Design notes: a 65-residue minibinder against a papain-like amidase

The target was a permuted papain-like amidase enzyme of the YaeF/YiiX C92 family from Bacillaceae, and the sequence used, possibly one domain of it, was MKKRLYSILLAVFAGVAAYTVKPRKAQAPSNDNTVSLTYPGTNVIITPGDLLFTPIGKSESKYAGHVGIVNSRREVIHSIPSGLMKDPVSRYFNKFRSITIFSAKDPQIGIKACGYLDHLHTTYPKAAYKVFTPLGYSDHEQYCTKIVWQSYYYGAGINLGRLSEHSLAIHPILLKDKRHLNCVAKNL
The starting minibinder, the first reference, was MSLEELIRRARRSPEGRRRLRQVAKNLRMLAQALEDDDPDEDDVASVAAWVRTMLEEIAEFVDRQ

Predicted starting complex, target first:
Amino acid sequence: MKKRLYSILLAVFAGVAAYTVKPRKAQAPSNDNTVSLTYPGTNVIITPGDLLFTPIGKSESKYAGHVGIVNSRREVIHSIPSGLMKDPVSRYFNKFRSITIFSAKDPQIGIKACGYLDHLHTTYPKAAYKVFTPLGYSDHEQYCTKIVWQSYYYGAGINLGRLSEHSLAIHPILLKDKRHLNCVAKNL
Amino acid sequence: MSLEELIRRARRSPEGRRRLRQVAKNLRMLAQALEDDDPDEDDVASVAAWVRTMLEEIAEFVDRQ
């Protein structure tokens, strides 16, 4: 029963994925010429702890979407195969498309998340990219959602998505926790 | 390799079974999140690509066995 159920679920989902995945959903609104207090092409203020979601990678990508987190200096920190990358907001917008932004409802929570984020970037700048690692352990192994979850959990005491620290392979959509976050911009 | 073959090979080891169980748990959580948030086409595509990524990582694990 369970063995057949897993096979059926994976087959159904993979079939839906092959049918519905489209390579050209992203738009690239960018302004790479200036440093700004607002996100490119918008009046939305860049706030510490902001989460910058992009929904689609190409079919050959190891990422099924991506998320970055804004630090206290309005730079985007995100985990990629080469380590914990720090990009100016403008460069992040040049690398990714169709960006949706979530901000902490309480700005102090975003600031506290940045405290742990800074610790991660300072201590593990070359963290290996490993999706099958627990959210709460093996800090030298990271992935895009794990650094976000840890920053909010250990920095601010906020469990985005009500996830277990033993959870693996967490998709970015599970971090869009409307109890603590507001969507402030979509599809940039 | 077919998805059925991949699952069969992954189940031959405790670590492969653990990874498959985590995929199943994540799919359940993702299904709930999609239902609660009424996702657009880009969200569906993102979830689909995530499943592909997880399966590719399991395939790499299986190939190292």
């Amino acid at each position: 029963m369970k063995k057949r159920l897993y096979s059926i679920l994976l087959a159904v989902f993979a079939g839906v994925a092959a049918y519905t995945v489209k390579p050209r959903k992203a738009q690239a609104p960018s302004n790479d010429n200036t440093v700004s207090l607002t996100y490119p092409g918008t009046n939305v203020i860049i706030t510490p702890g902001d989460l910058l979601f992009t929904p689609i990678g190409k079919s050959e990508s190891k990422y099924a979407g991506h998320v970055g987190i804004v630090n206290s200096r309005r730079e985007v920190i995100h985990s990629i195969p080469s380590g914990l990358m720090k990009d100016p907001v403008s460069r992040y917008f040049n690398k990714f498309r169709s960006i949706t932004i979530f901000s902490a409802k309480d700005p102090q929570i975003g600031i506290k998340a940045c405290g742990y984020l800074d610790h991660l970037h300072t201590t593990y700048p070359k963290a290996a990219y490993k999706v099958f690692t627990p959210l709460g352990y093996s800090d030298h192994e990271q992935y895009c959602t794990k650094i976000v979850w840890q920053s909010y959990y250990y920095g601010a005491g906020i469990n985005l998505g009500r996830l277990s620290e033993h959870s693996l392979a967490i998709h970015p959509i599970l971090l869009k926790d409307k109890r603590h976050l507001n969507c402030v911009a979509k599809n940039l | 390799m077919s998805l059925e073959e991949l699952i069969r090979r992954a189940r031959r080891s405790p670590e492969g079974r653990r990874r498959l169980r985590q995929v199943a748990k994540n799919l359940r959580m993702l299904a709930q999140a999609l239902e609660d948030d009424d996702p657009d086409e880009d969200d569906v595509a993102s979830v689909a690509a995530w499943v592909r990524t997880m399966l590719e990582e399991i395939a790499e694990f299986v190939d190292r066995q």

Every structure and every binding result in these notes was computed; none was measured. All changes were made in the binder.

The modelled site on the target was mostly greasy, with L10, F13, P55, F132, I170, I173 and L174 among its residues. Around these lay exposed backbone at L168 and A169, a histidine, H171, and positive charges at K62, R97, K176 and K178. The starting binder covered it with helices 2 and 3. W50, in helix 3, sat on target V131, A169, I170 and H171 and hydrogen-bonded to the backbone of A169. In helix 2, Q22 and N26 hydrogen-bonded to target backbone around L168.

Design 1 carried R19K/V47W/R52K. R19, in helix 2, lay against target F132; V47, in helix 3, only grazed target H171; R52, also in helix 3, had no steady contact. Predicted affinity was about unchanged, so the starting reference stayed. K19 kept F132, and W47 covered target H171, I173 and L174. Elsewhere M29 lost L174 and L30 lost H171, which may have offset the tryptophan's larger greasy surface.

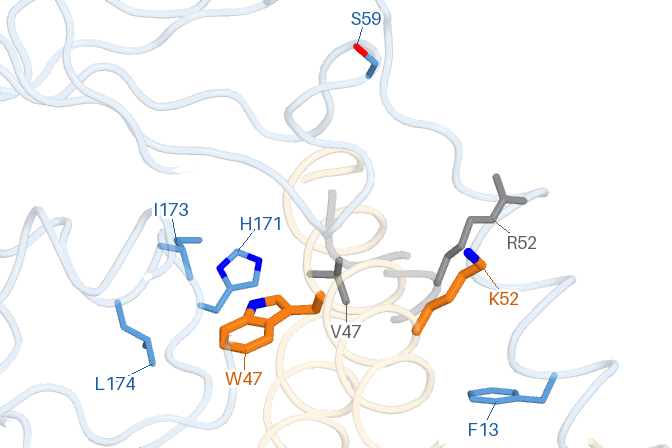
Close-up of V47W and R52K, old side chains in gray and new ones in orange, with target residues in blue, including H171, I173 and L174. Only one of the repeated predictions is pictured each time, with dashes for its possible hydrogen bonds; some don't hold up in repeat predictions, and the text doesn't count them.

Design 2 combined Q22A/D42E/E57D. Q22 touched target L168 and hydrogen-bonded to its backbone, while in helix 3 D42 lay on target P55 and E57 on target F132. The combination was expected to hurt, and the reference stayed. The model gave no reliable placement, so no new contacts can be read. Losing the glutamine's hydrogen-bonding group is one possible reason, but the three changes were not separated.

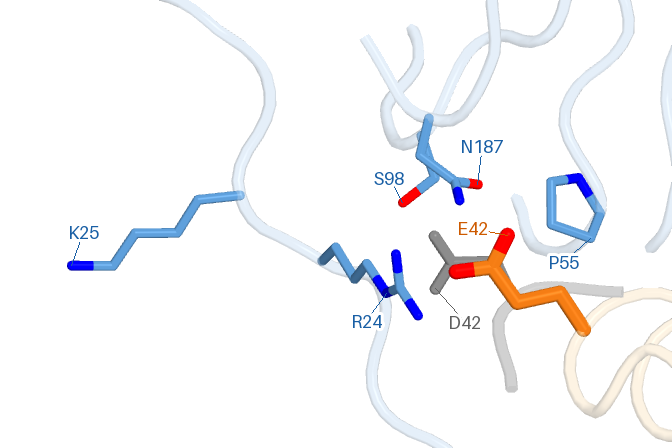
Close-up of D42E, with target residues including P55 and S98.

Design 3 carried Q22M/V23K/S46F against the same reference. Q22 had the L168 contacts just described, V23 in helix 2 brushed target F132, and S46 in helix 3 hydrogen-bonded to the backbone of target P55 and to H171. Predicted affinity was much lower, and the change was dropped. The binder could not be placed with confidence. Phenylalanine cannot make serine's side-chain hydrogen bonds and is far bulkier, a likely but unisolated cause.

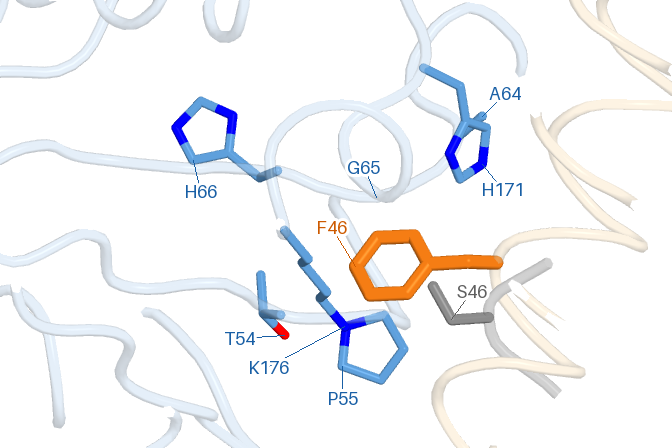
Close-up of S46F, with target residues including P55, A64 and H171.

Design 4 made one change, A45E, in helix 3. The alanine scarcely met target I56. Predicted affinity was higher, and this design became the reference. E45 now lay against I56, and L30 gained target I173, although S46 no longer packed on P55. The longer side chain probably reached a neighbor that alanine could not.

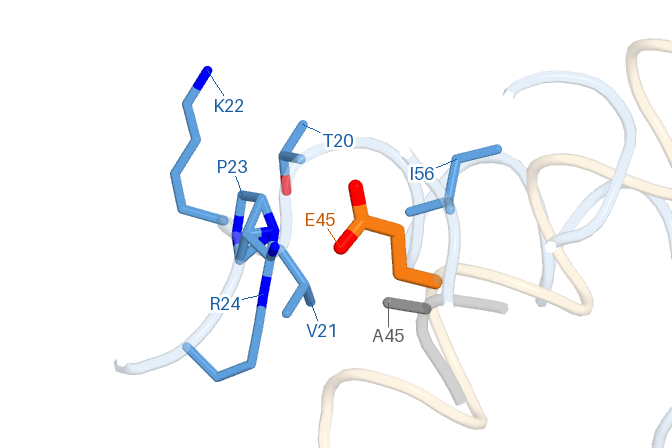
Close-up of A45E, with target residues including V21 and I56.

Design 5 tried R28S/V47G on the new reference. R28, in helix 2, had no steady contact, and V47 lightly touched target H171 and I173. The pair was expected to hurt badly, so the reference stayed. No dependable pose came out. Glycine removes the valine's greasy side chain and tends to loosen a helix, which may explain the drop, though R28S was never tested alone.

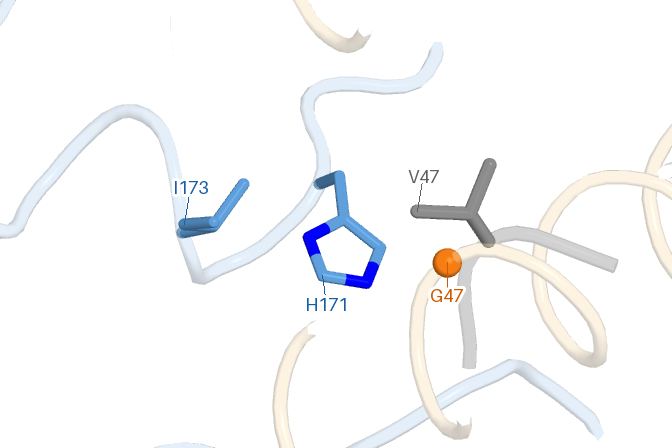
Close-up of V47G, with target residues H171 and I173.

Design 6 carried R19N/W50I. R19 rested on target F132; W50 covered target A64 and H171 and hydrogen-bonded to the backbone of A169. Predicted affinity was far lower, and the reference was kept. The complex could not be modelled confidently. Isoleucine is smaller than tryptophan and its side chain cannot hydrogen-bond, so W50I is a reasonable suspect, but R19N changed alongside it.

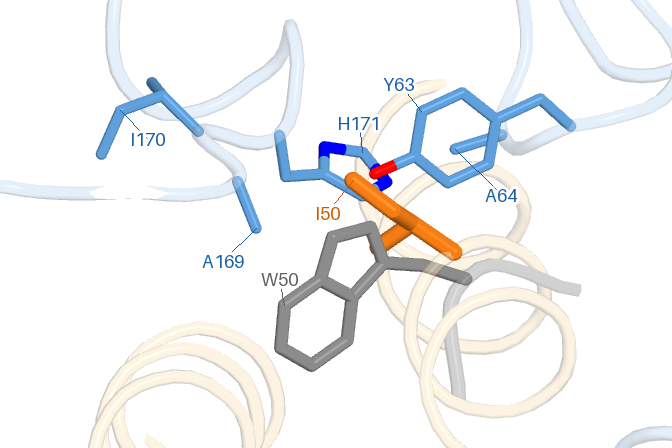
Close-up of W50I, the variant laid onto the earlier design's pose, with target residues including A64, A169 and H171.

Design 7 combined R19F/D43E. R19 again touched target F132, and D43, in helix 3, lay on target I173. The result was a lower predicted affinity, and the reference did not change. F19 still met F132, and E43 kept I173 while adding a salt bridge with target K176. However, Q22 lost its hydrogen bond to the backbone of L168, and R18 lost its packing there. Those losses may have outweighed the added charge pair.

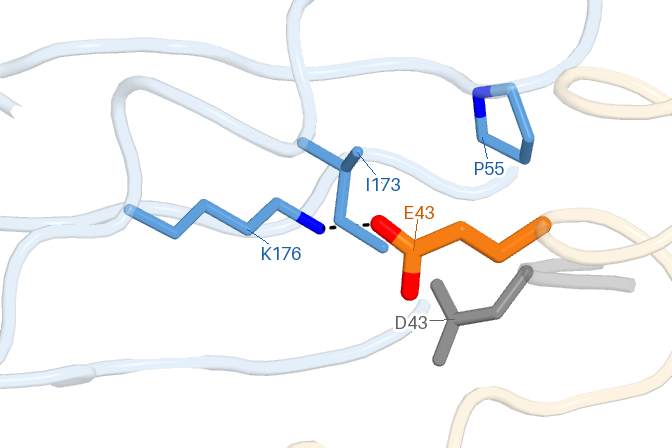
Close-up of D43E, with target residues P55, I173 and K176.

Design 8 carried N26H/D42E/T53G. N26 hydrogen-bonded to the backbone of target L168 and A169, D42 lay on target P55, and T53, in helix 3, packed on target Y63 and hydrogen-bonded to its backbone. Predicted affinity was higher, and this became the reference. H26 hydrogen-bonded to the backbone of A169 and H171 and packed on I170. E42 kept P55 and added a salt bridge with target R97 and a hydrogen bond to S98. G53 bonded to Y63 through its own backbone. The new charge pair and histidine contacts plausibly helped, but the three shares are unknown.

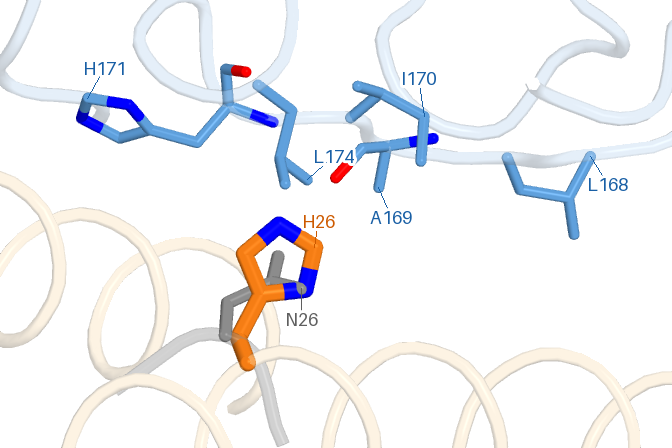
Close-up of N26H, with target residues including A169, I170 and H171.

Design 9 tried Q22D/E56D. Q22 now only packed on target L168, and E56, in helix 3, skimmed target K62. Predicted affinity fell a long way, and the reference stood. D22 turned to target S167, with a hydrogen bond and packing, and left L168; D56 had no steady contact. R19 also lost F132. A charged aspartate probably suits greasy L168 poorly.

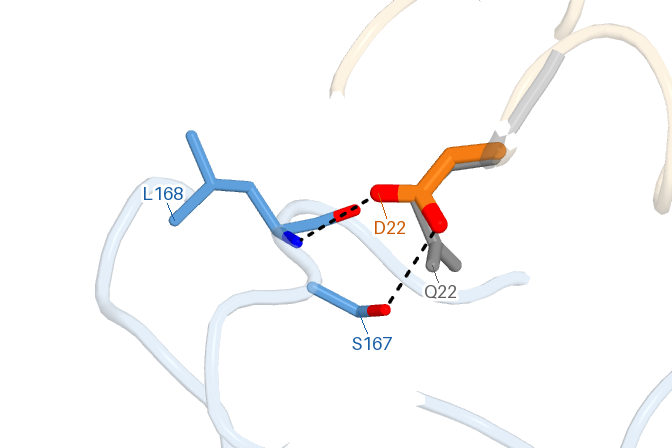
Close-up of Q22D, the old binder laid onto the new pose, with target residues S167 and L168.

Design 10 carried R19A/M29K/E42L. R19 lay on target F132, M29 in helix 2 on target L174, and E42 held P55, R97 and S98. The set was expected to hurt badly, and was not kept. A19 touched nothing steadily. K29 moved to target L163 and the backbone of R162, and L42 merely brushed I173. Leucine cannot pair with R97's charge, one likely part of a loss shared among three changes.

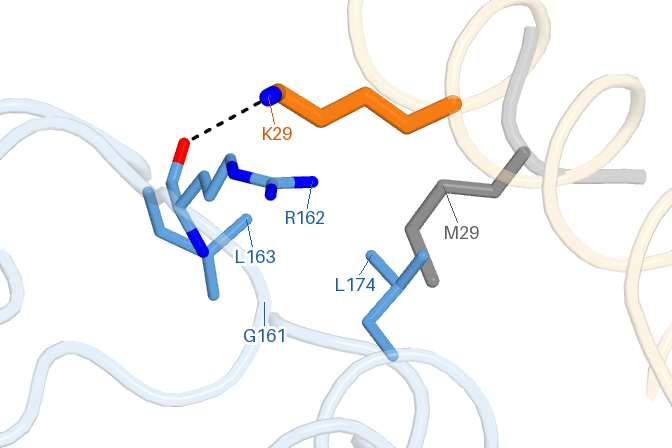
Close-up of M29K, the old binder laid onto the new pose, with target residues including R162, L163 and L174.

Design 11 combined L30Y/S46L. L30, in helix 2, had no steady contact in this reference, whereas S46 packed on target P55, hydrogen-bonded to its backbone and also bonded to H171. Predicted affinity was much lower, leaving the reference in place. The model offered no trustworthy pose. Leucine cannot replace serine's hydrogen bonds, which makes S46L the likelier culprit, without proof.

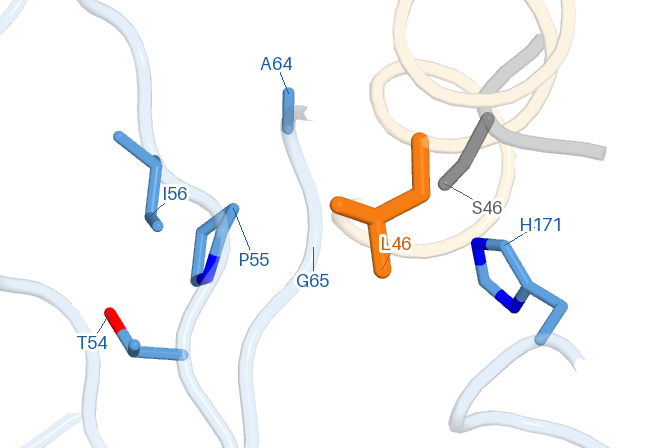
Close-up of S46L, with target residues including P55, A64 and H171.

Design 12 carried E4I/E56Y/E57Y. E4, in helix 1, had no steady contact; E56 hardly reached target K62; E57 hydrogen-bonded to target Y63 and packed on F132. A large drop in predicted affinity followed, and the reference stayed. Placement was again unreliable. The tyrosines removed two negative charges near K62 and added bulk, either of which might have hurt.

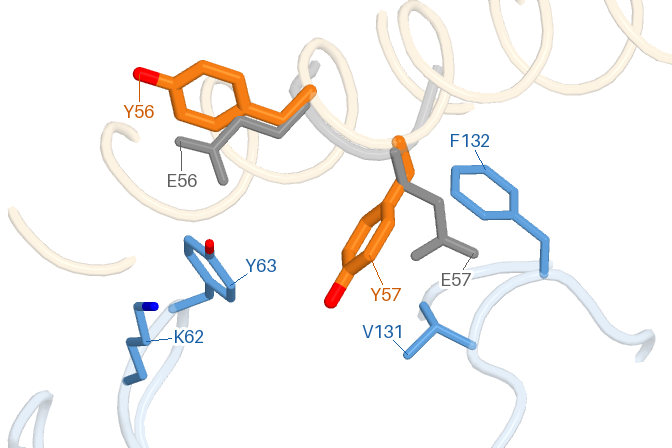
Close-up of E57Y and E56Y, with target residues K62, Y63, V131 and F132.

Design 13 paired Q22A/E45Q. Q22 packed on target L168, and E45 no longer had a steady contact. The pair was expected to help, and it became the reference. A22 still packed on L168, Q45 just touched target V21, and R18 lost its hydrogen bond to the backbone of H166. These contacts do not explain the gain, nor show which change mattered.

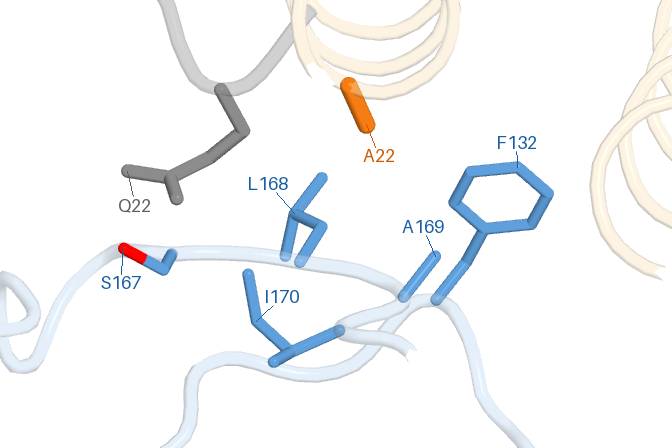
Close-up of Q22A, with target residues including S167 and L168.

Design 14 tried K25F/Q45E/A49R. K25, in helix 2, packed on target I170 and L174; Q45 grazed V21; A49, in helix 3, just met target A64. Predicted affinity was lower, and the reference stayed. F25 held the same two residues, E45 touched nothing steadily, R49 packed on A64, and S46 gained a hydrogen bond to A64's backbone. The contacts alone do not account for the loss.

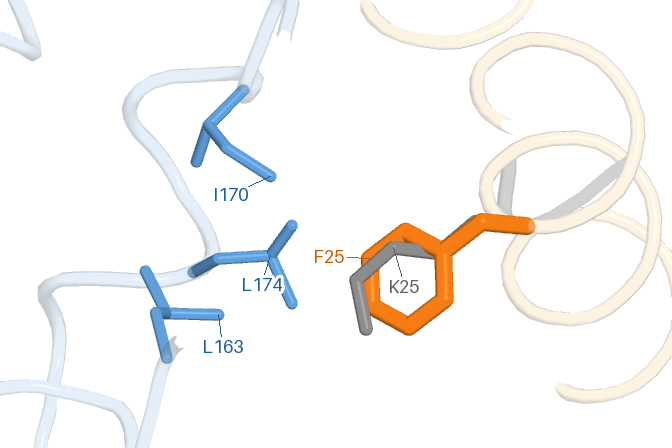
Close-up of K25F, with target residues L163, I170 and L174.

Design 15 made A49R alone, again from an alanine lightly touching target A64. The change was expected to hurt, and was not carried forward. R49 packed on A64 and hydrogen-bonded to the backbone of P55, so it gained contacts and still lost. A large charged side chain may simply fit poorly where a small one sat.

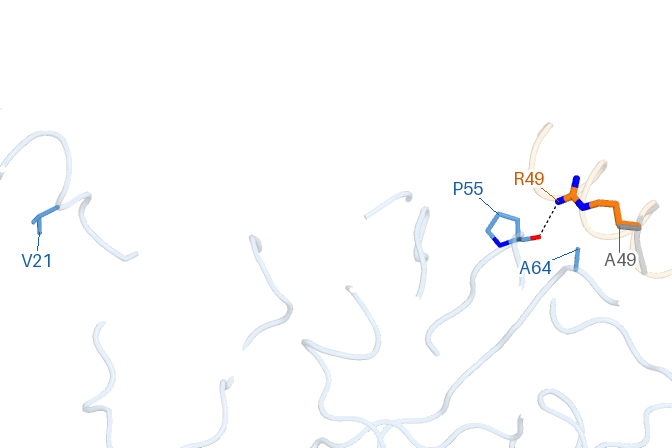
Close-up of A49R, with target residues V21, P55 and A64.

Design 16 carried W50I/G53Y/M54L. W50 now covered target Y63, V131, Y143, A169, I170, H171 and P172 and bonded to A169's backbone; G53 made its backbone hydrogen bond to Y63; M54, in helix 3, packed on F132 and A169. Predicted affinity was far lower, and the reference held. No confident placement emerged. Losing tryptophan's broad aromatic surface is a plausible cause, though G53Y also added bulk.

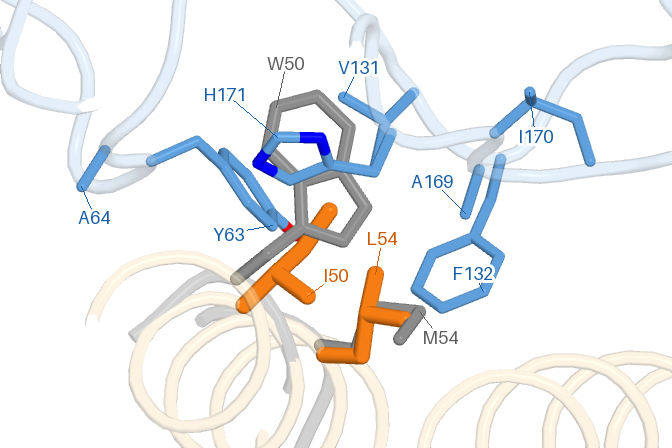
Close-up of W50I and M54L, the variant laid onto the earlier design's pose, with target residues including F132, A169 and H171.

Design 17 combined L3Y/E56W/E57Y. L3, in helix 1, packed on target L10; E56 skimmed K62; E57 bonded to Y63 and packed on F132. The set was expected to hurt badly, and the reference was unchanged. The pose was too uncertain to read. As in design 12, two acids near K62 had given way to bulky aromatics, a possible reason.

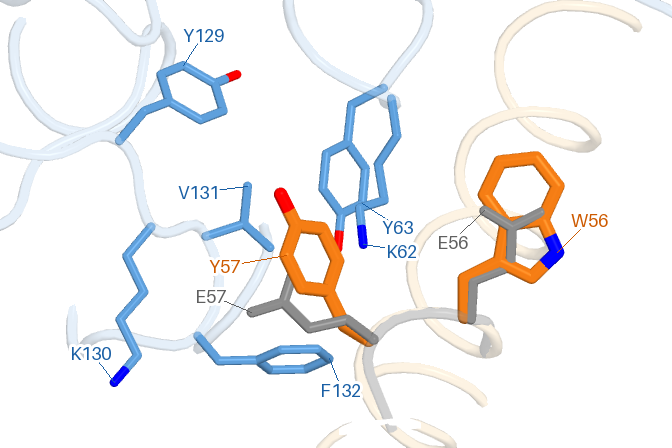
Close-up of E57Y and E56W, the variant laid onto the earlier design's pose, with target residues including K62, Y63 and F132.

The best design overall was design 13, with much higher predicted affinity than the start. It differed by Q22A, N26H, D42E, A45Q and T53G, and its sequence was MSLEELIRRARRSPEGRRRLRAVAKHLRMLAQALEDDDPDEEDVQSVAAWVRGMLEEIAEFVDRQ

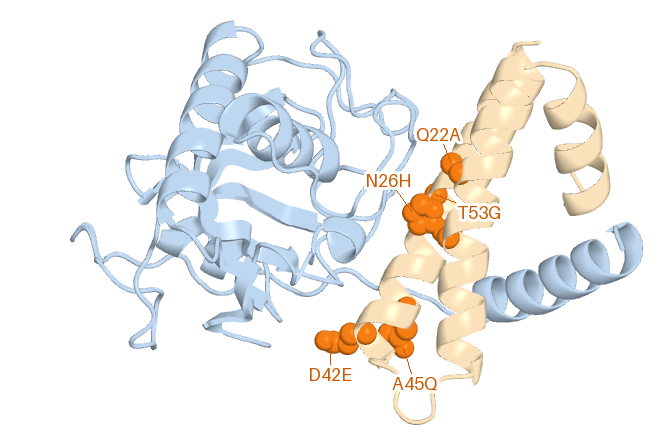
The whole final complex, target in pale blue and binder in pale orange, with the side chains that differ from the start as orange spheres.

For this target, the predictions favored a helix 3 centered on W50, whose wide aromatic face covered the greasy patch around A169 to P172 while its side chain bonded to A169's backbone; both designs with isoleucine there fell far, always with other changes. S46 is best left small and able to hydrogen-bond to P55's backbone and H171, since both greasy replacements came with large losses. Position 42 favored an acid: glutamate reached R97 in a design that improved, though it had also appeared in one that did not. Position 49 favored alanine, the clearest warning here, because arginine lost on its own. At 53, glycine was part of a gain and tyrosine part of a large loss. Acids at 56 and 57, near K62 and Y63, looked safer than bulky aromatics.

In helix 2, position 22 faced L168, where alanine had mixed results but ended in the best design, while methionine and aspartate came with large losses. Histidine at 26 suited the exposed backbone of A169 and H171. A greasy residue at 29, against L174, looked preferable to lysine, and a long, positive side chain at 19 appeared to suit F132; neither was isolated. At 45, glutamate beat alanine on its own, and glutamine arrived with a further gain. The things to avoid were added bulk or charge at tight positions, and greasy side chains where hydrogen bonds or charge pairs were already in place.